The target is a putative Se/S carrier protein-like domain-containing protein from Bacillota, possibly just one domain of it. Its binding site spans strands, a helix and neighboring loops, forming a largely hydrophobic surface with a charged arginine alongside.

Target sequence: MLDKTFILFSFEKFEEPAAALDKLKDLEKARLIPLPSQIDAGCGFALRILERDLPLALNRLTKRDYDGIFLMKRDKNGRMLIEKYVF

Starting 65-residue minibinder: SKDEIRESIELVKVAMRNYPGNESKIRLYIRILIPQLRADGYPDVADAIKNMPLEEIVAYLESLL

Predicted starting complex, target first:
């Protein structure tokens, strides 16, 4: 299993995660996951993509399409660390 | 791995909790699970839940753990 860093998009509204995934589903490893408890958002789903795909995702999504962007990585013990993404 | 099954269970539970009684909205997220489960190596699970009565899906997925 490879160590990988992911980007999470959070959402406010029900329809937003599915619509965002539809725009990004050709990206390897793009998928919906349950929103991690560390993130406070209106919708209980997050869209996960590989960190390297963020520039392409931002070309396809507008700020209307999501609520927040987070970095998701694993520490040396395999624990999930989530922090707000800083551009 | 079974972590993907656990993740799928939580996703269905979130959908059911957020949209109680709204089968069409819950089914939207079930449809999204199908290709994710196939990519995870569970095509038989994906096929089983595709047309499964909504009230049976969580118990079925939990039985796989």

Every structure and outcome here is computed, and none rests on a binding measurement. Each mutant makes replacements in the baseline, the best binder so far, and is compared with it.

## Mutant 1

Binder Tyr29, in helix 2, hydrogen-bonds to the target's Phe14 backbone and touches its Phe14, Leu32 and Phe45. Binder Asp44, in helix 3, has no steady target contact. Is p.Tyr29Phe with p.Asp44Glu a predicted gain, loss or neutral change for binding?

Result: A predicted loss, so the baseline stays. Phe29 still touches target Phe14 and Phe45 but loses the hydrogen bond and the Leu32 contact. The missing hydroxyl is a likely cause, though this pair does not isolate it.

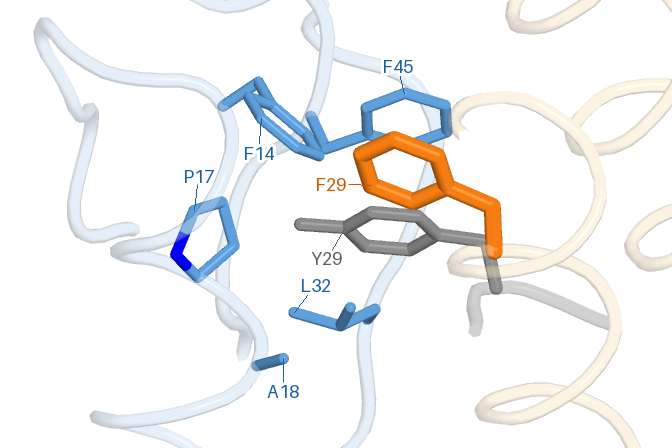
p.Tyr29Phe, with the old side chain gray, the new one orange and target residues, including Phe14, Leu32 and Phe45, blue. Here and below, any dashes link polar atoms that lie close in one sampled model; some don't hold up in repeat predictions, and the text doesn't count them.

## Mutant 2

Binder Val14, in helix 1, rests against target Gly44 and Phe45, while Asp40, in helix 2, forms a salt bridge with target Arg31. Is predicted binding stronger or weaker with p.Val14Glu and p.Asp40Lys?

Result: Much weaker, as predicted, and no reliable pose emerges. Glutamate may bury a charge, and lysine may repel target Arg31.

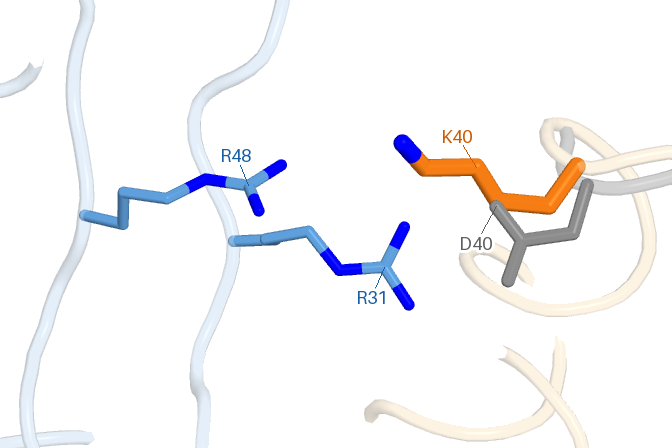
p.Asp40Lys, overlaid on the earlier pose, near target Arg31 and Arg48.

## Mutant 3

Binder Lys25, in helix 2, touches target Phe14, the hydrogen-bond partner of binder Tyr29. Is p.Lys25Ile with p.Tyr29Phe worth pursuing for predicted binding?

Result: No, it is predicted to bind worse, and its placement is uncertain. A hydrophobic isoleucine apparently cannot make up for the absent hydroxyl.

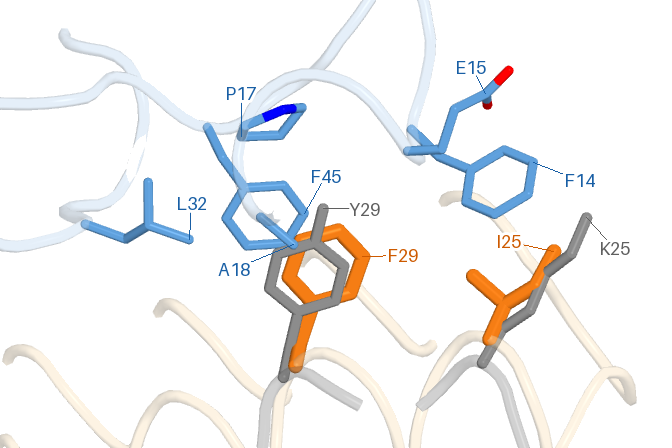
p.Lys25Ile and p.Tyr29Phe near target Phe14, Glu15 and Phe45.

## Mutant 4

Binder Tyr29 lays its ring against target Phe14, Leu32 and Phe45. Does p.Tyr29Lys improve modelled recognition of the target?

Result: No, modelled recognition worsens sharply, with no dependable pose. A flexible, charged lysine probably replaces neither the ring's packing nor its precisely placed hydroxyl.

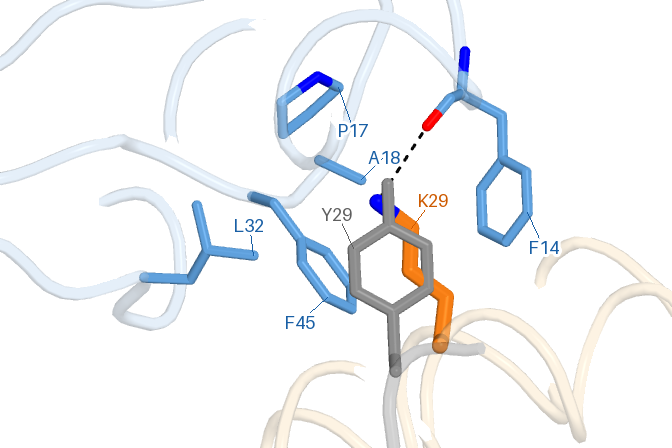
p.Tyr29Lys beside target Phe14, Leu32 and Phe45.

## Mutant 5

Binder Glu7, in helix 1, forms a salt bridge with target Arg31 and touches target Ile33 and Pro34. If we make p.Glu7Val, do we lose predicted affinity?

Result: Yes, predicted affinity falls, and the new contacts are unclear. Valine could offer packing but cannot pair with arginine, which suggests that the charge matters.

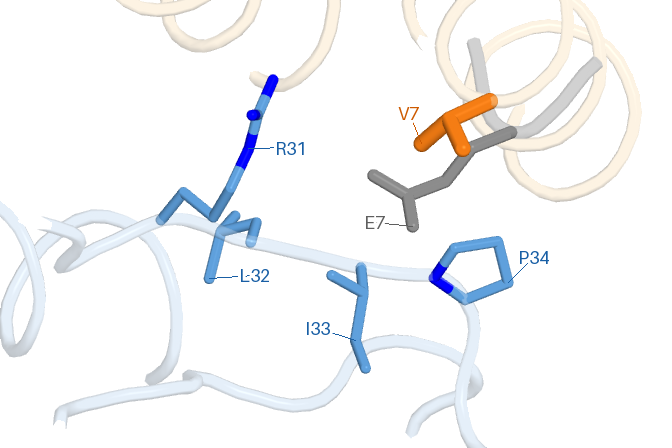
p.Glu7Val near target Arg31, Ile33 and Pro34.

## Mutant 6

Binder Tyr29 reaches the target's Phe14 backbone through its hydroxyl. Does p.Tyr29Phe alone give better predicted affinity than the baseline has?

Result: No, poorer predicted affinity, with an uncertain pose. Only the hydroxyl is removed, so its hydrogen bond probably helps position the binder.

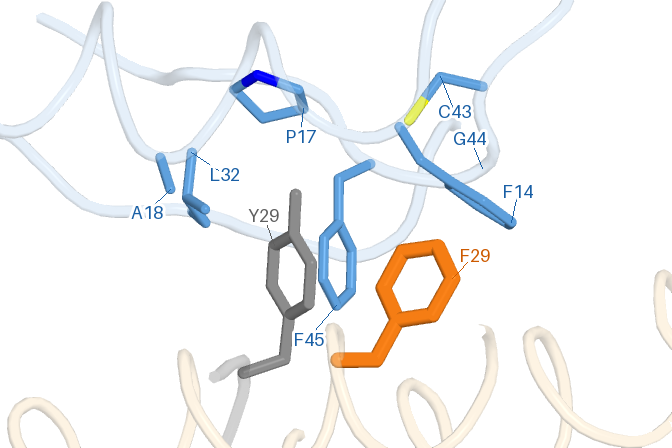
p.Tyr29Phe with target Phe14, Ala18, Leu32 and Phe45.

## Mutant 7

Binder Val14 meets target Gly44 and Phe45, and binder Lys25 meets target Phe14. Is p.Val14Tyr with p.Lys25Met a gain, loss or neutral change for computed binding?

Result: A large computed loss, without a trustworthy pose. Tyrosine may be too bulky against the target's loop, although the methionine could also contribute.

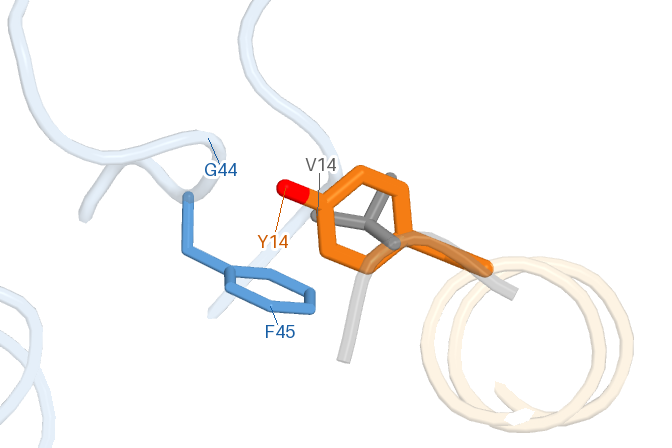
p.Val14Tyr beside target Gly44 and Phe45.

## Mutant 8

Binder Gln36, in helix 2, touches target Arg31 and hydrogen-bonds to the target's Leu32 backbone. Binder Val14 sits against target Gly44 and Phe45. Do p.Val14Trp and p.Gln36Glu make predicted binding stronger or weaker?

Result: Predicted binding is far weaker, and the binder cannot be placed reliably. Tryptophan may crowd the loop, while glutamate lacks the amide's ability to donate a hydrogen bond.

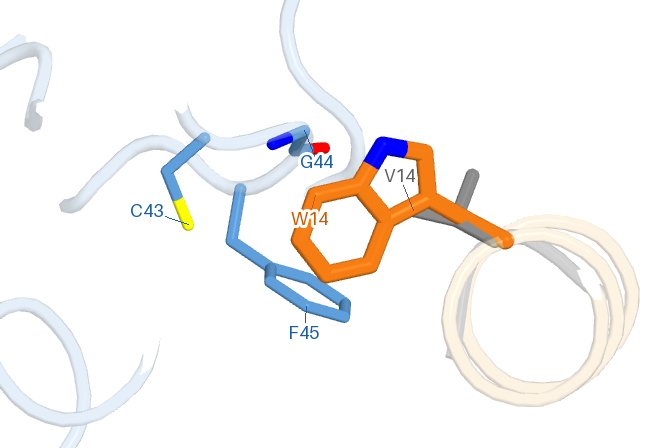
p.Val14Trp, overlaid on the earlier pose, near target Cys43, Gly44 and Phe45.

## Mutant 9

Binder Tyr19, in a loop, touches target Phe14, while binder Gln36 engages target Arg31 and Leu32. Is p.Tyr19Met with p.Gln36Trp worth pursuing for predicted binding?

Result: No, it is expected to bind much worse, and its contacts are unresolved. Losing the loop's aromatic ring, trading the amide for a bulky ring, or both could explain this.

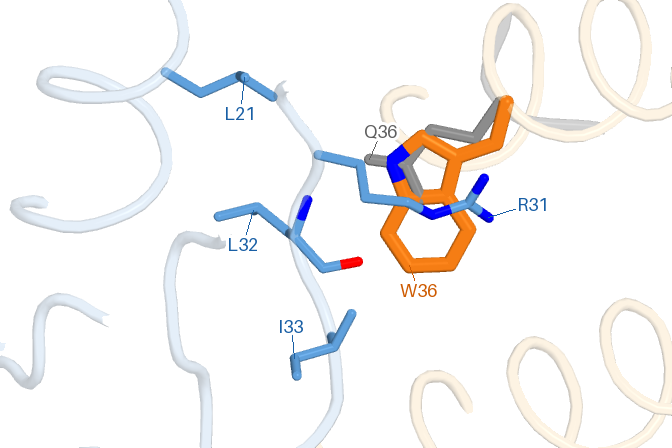
p.Gln36Trp, overlaid on the earlier pose, near target Leu21, Arg31 and Leu32.

## Mutant 10

Binder Glu7 pairs its negative charge with target Arg31. Does p.Glu7Arg improve predicted recognition?

Result: No, predicted recognition worsens greatly, leaving no convincing pose. The drop exceeds that with valine, consistent with repulsion adding to the loss of a salt bridge.

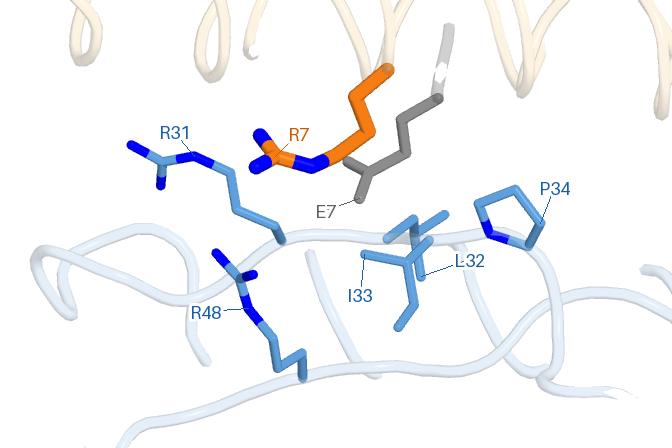
p.Glu7Arg near target Arg31, Pro34 and Arg48.

## Mutant 11

Binder Ala15, in helix 1, only grazes target Phe45, and binder Gln36 bonds to the target's Leu32 backbone. If we make p.Ala15Phe and p.Gln36Phe, do we lose predicted affinity?

Result: Yes, predicted affinity falls steeply, and the pose is doubtful. The two rings may crowd the interface, and neither can supply the amide's hydrogen bond.

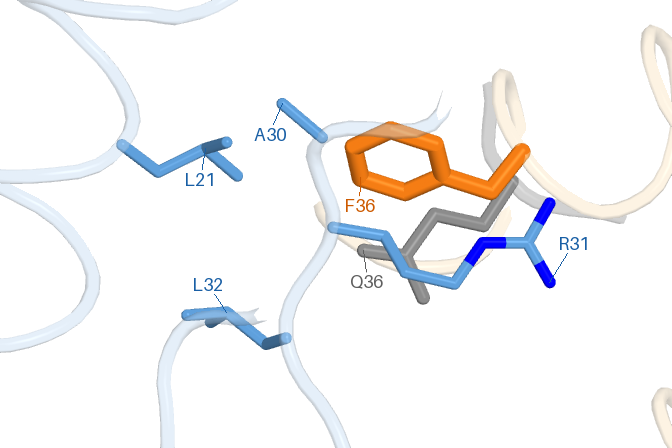
p.Gln36Phe near target Leu21, Arg31 and Leu32.

## Mutant 12

Binder Tyr19 leans on target Phe14, while Ala39, in helix 2, has no steady target contact. Do p.Tyr19Phe and p.Ala39Asp give better predicted affinity than the baseline has?

Result: Yes, better predicted affinity, and both replacements enter the baseline. Phe19 touches target Phe14 and Glu15, while Asp39 makes no steady contact.

Elsewhere, binder Asn18 now touches target Phe14, binder Lys25 forms a salt bridge with target Glu15, and binder Tyr29 adds a hydrogen bond to the target's Ala18 backbone. Lys25 and Tyr29 both stop packing against target Phe14. The less polar ring may let this region settle differently, but neither replacement is tested alone.

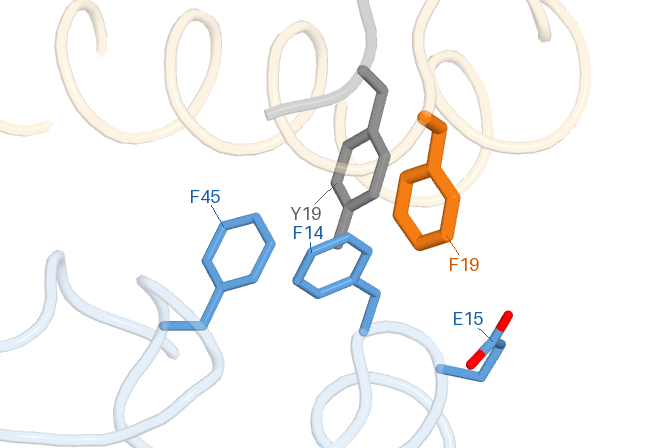
p.Tyr19Phe beside target Phe14, Glu15 and Phe45.

## Mutant 13

Binder Leu11, in helix 1, nestles among target Leu32, Ile33, Pro34 and Phe45. Binder Tyr29 now bonds to the backbones of target Phe14 and Ala18. Is p.Leu11Asp with p.Tyr29Phe a predicted gain, loss or neutral change for binding?

Result: A large predicted loss, in a different pose. Asp11 touches target Pro34 and forms a salt bridge with target Arg74, while Phe29 moves onto target Ile33, Pro34 and Phe45. A charge in the hydrophobic patch, together with lost hydrogen bonds, probably disfavors the original arrangement.

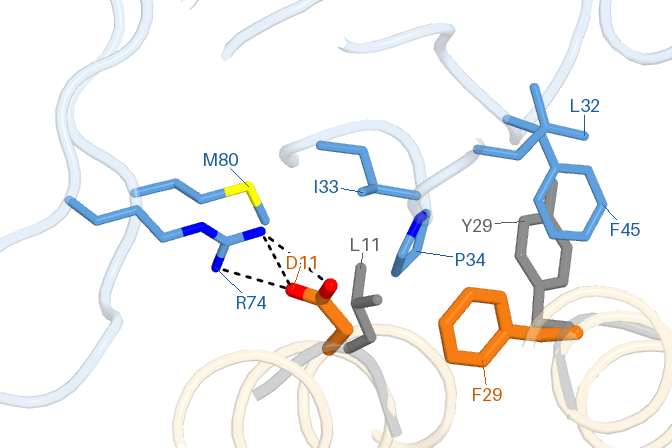
p.Leu11Asp and p.Tyr29Phe, with the old binder overlaid on the new pose, near target Pro34, Phe45 and Arg74.

## Mutant 14

Binder Leu11 and Tyr29 both touch target Leu32 and Phe45. Is modelled binding stronger or weaker with p.Leu11Ala and p.Tyr29Phe?

Result: Modelled binding is much weaker, with no settled pose. Alanine probably leaves a gap over the hydrophobic patch, compounding the loss of the hydroxyl.

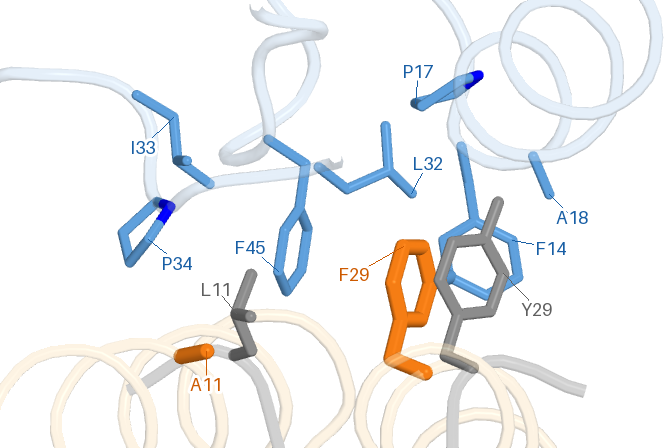
p.Leu11Ala and p.Tyr29Phe near target Phe14, Leu32, Pro34 and Phe45.

## Mutant 15

Binder Ser8, in helix 1, and Ile34, in helix 2, have no lasting contact with the target. Is p.Ser8Ala with p.Ile34Val worth pursuing for predicted binding?

Result: Yes, it is predicted to bind better, and both replacements are carried forward. Neither new residue steadily touches the target, so contacts do not explain the gain. Alanine's preference for helices might help, but the two effects are not separated.

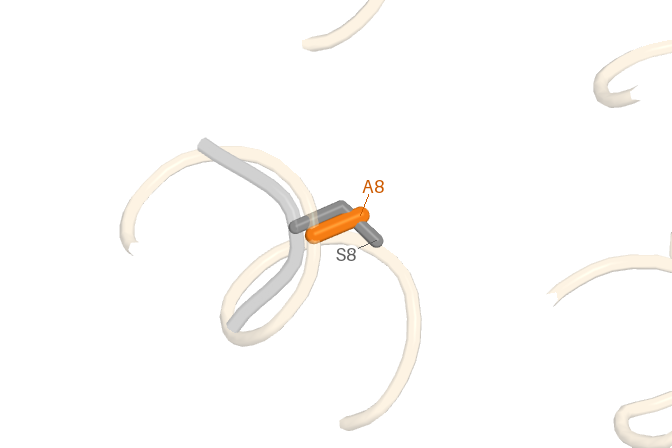
p.Ser8Ala, with no target residue close enough to draw.

## Mutant 16

Binder Tyr42 lies in a loop, without steady target contact. Does p.Tyr42Arg improve predicted recognition?

Result: Yes, predicted recognition improves, and Arg42 joins the baseline. It also lacks a steady target partner, leaving the gain unexplained by contacts. An effect on the binder's own fold or charge is possible.

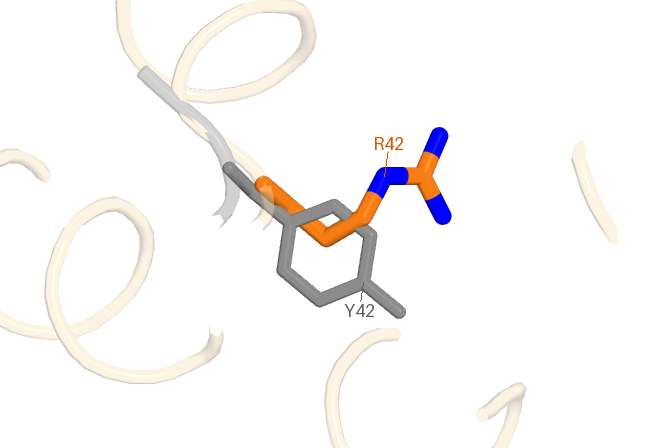
p.Tyr42Arg, with no target residue near enough to show.

## Mutant 17

Binder Phe19 touches target Phe14, and binder Tyr29 bonds to the backbones of target Phe14 and Ala18. If we make p.Phe19Tyr and p.Tyr29Phe, do we lose predicted affinity?

Result: Yes, predicted affinity falls sharply. Tyr19 touches target Phe14 and hydrogen-bonds to its backbone, while Phe29 retains only its packing against target Leu32 and Phe45. A hydroxyl at binder position 19 apparently cannot substitute for one at 29.

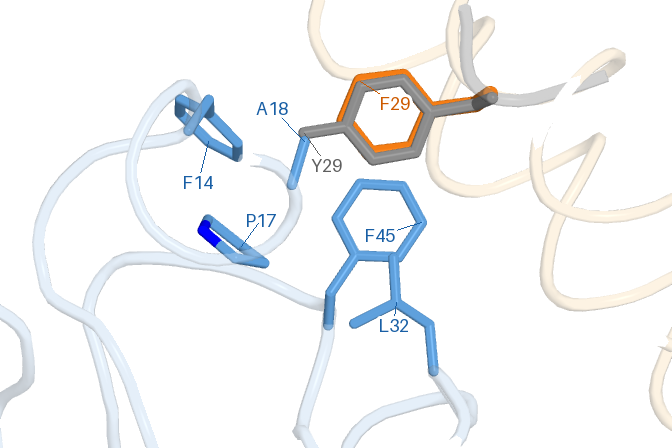
p.Tyr29Phe near target Phe14, Ala18, Leu32 and Phe45.

## Mutant 18

Binder Leu11 contacts target Leu32, Ile33, Pro34 and Phe45, while Asn18, also in helix 1, touches target Phe14. Do p.Leu11Ile and p.Asn18Gln give better predicted affinity than the baseline has?

Result: No, about equal predicted affinity, so the baseline stays. Ile11 keeps the same partners, Gln18 shifts to target Cys43, and binder Gln36 adds packing against target Leu32. Isoleucine probably preserves the hydrophobic bulk that alanine and aspartate lack.

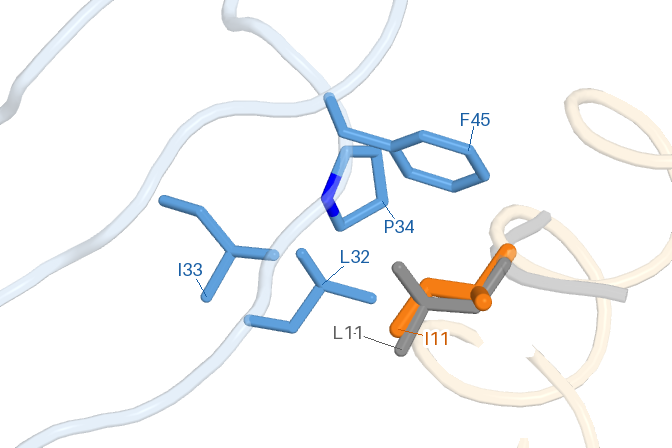
p.Leu11Ile among target Leu32, Ile33, Pro34 and Phe45.

## Mutant 19

Binder Gln36 lies against target Arg31 and bonds to the target's Leu32 backbone. Is p.Gln36Ile a predicted gain, loss or neutral change for binding?

Result: A large predicted loss, with no reliable pose. This single replacement suggests that the amide's hydrogen bond matters, which also fits the paired mutants carrying glutamate, tryptophan or phenylalanine here.

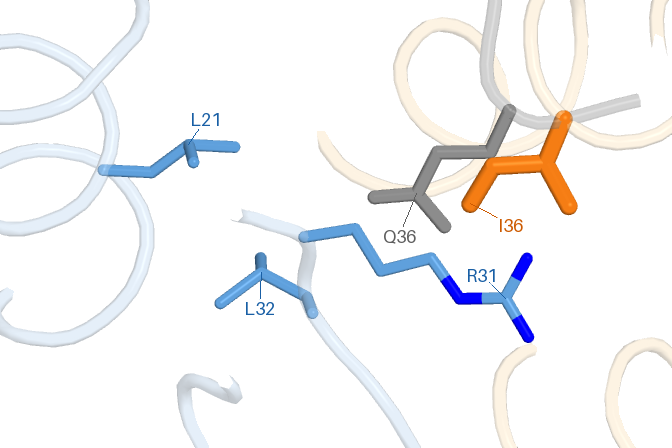
p.Gln36Ile near target Leu21, Arg31 and Leu32.

## What does this target want from a binder?

The best design is mutant 16, which carries p.Ser8Ala, p.Tyr19Phe, p.Ile34Val, p.Ala39Asp and p.Tyr42Arg. It is predicted to bind far better than the start, with a confidently modelled interface.

Its sequence: SKDEIREAIELVKVAMRNFPGNESKIRLYIRILVPQLRDDGRPDVADAIKNMPLEEIVAYLESLL

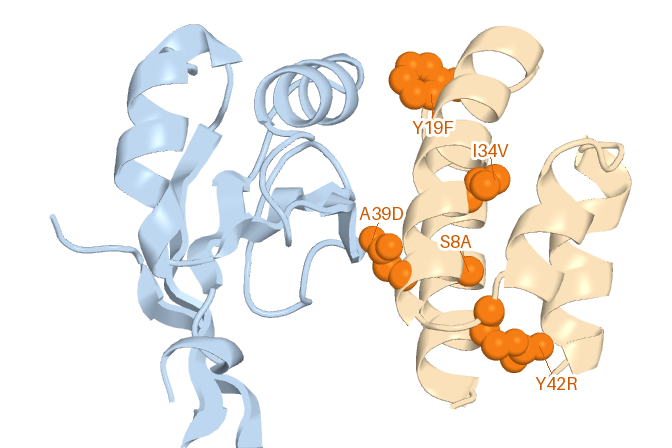
The whole final complex, with the target pale blue, the binder pale orange and side chains that differ from the start as orange spheres.

The predictions favor hydrophobic packing held in place by hydrogen bonds to the target's backbone. Single replacements support three binder residues most directly: Tyr29, bonding to target Phe14 and Ala18; Gln36, bonding to target Leu32; and Glu7, pairing with target Arg31.

Paired replacements suggest keeping leucine or isoleucine at binder position 11, a compact valine at 14 against target Gly44 and Phe45, phenylalanine at 19 beside target Phe14, and aspartate at 40 beside target Arg31. Binder Glu10, Leu28 and Ile32 add packing but are untested. Positions outside the interface also deserve attention, since only Phe19 among the retained replacements steadily touches the target.

The predictions argue against removing the binder's Tyr29 hydroxyl or Gln36 amide, or facing target Arg31 with a positive charge. More tentatively, they disfavor a small or charged side chain at binder position 11 and a bulky or charged one at 14.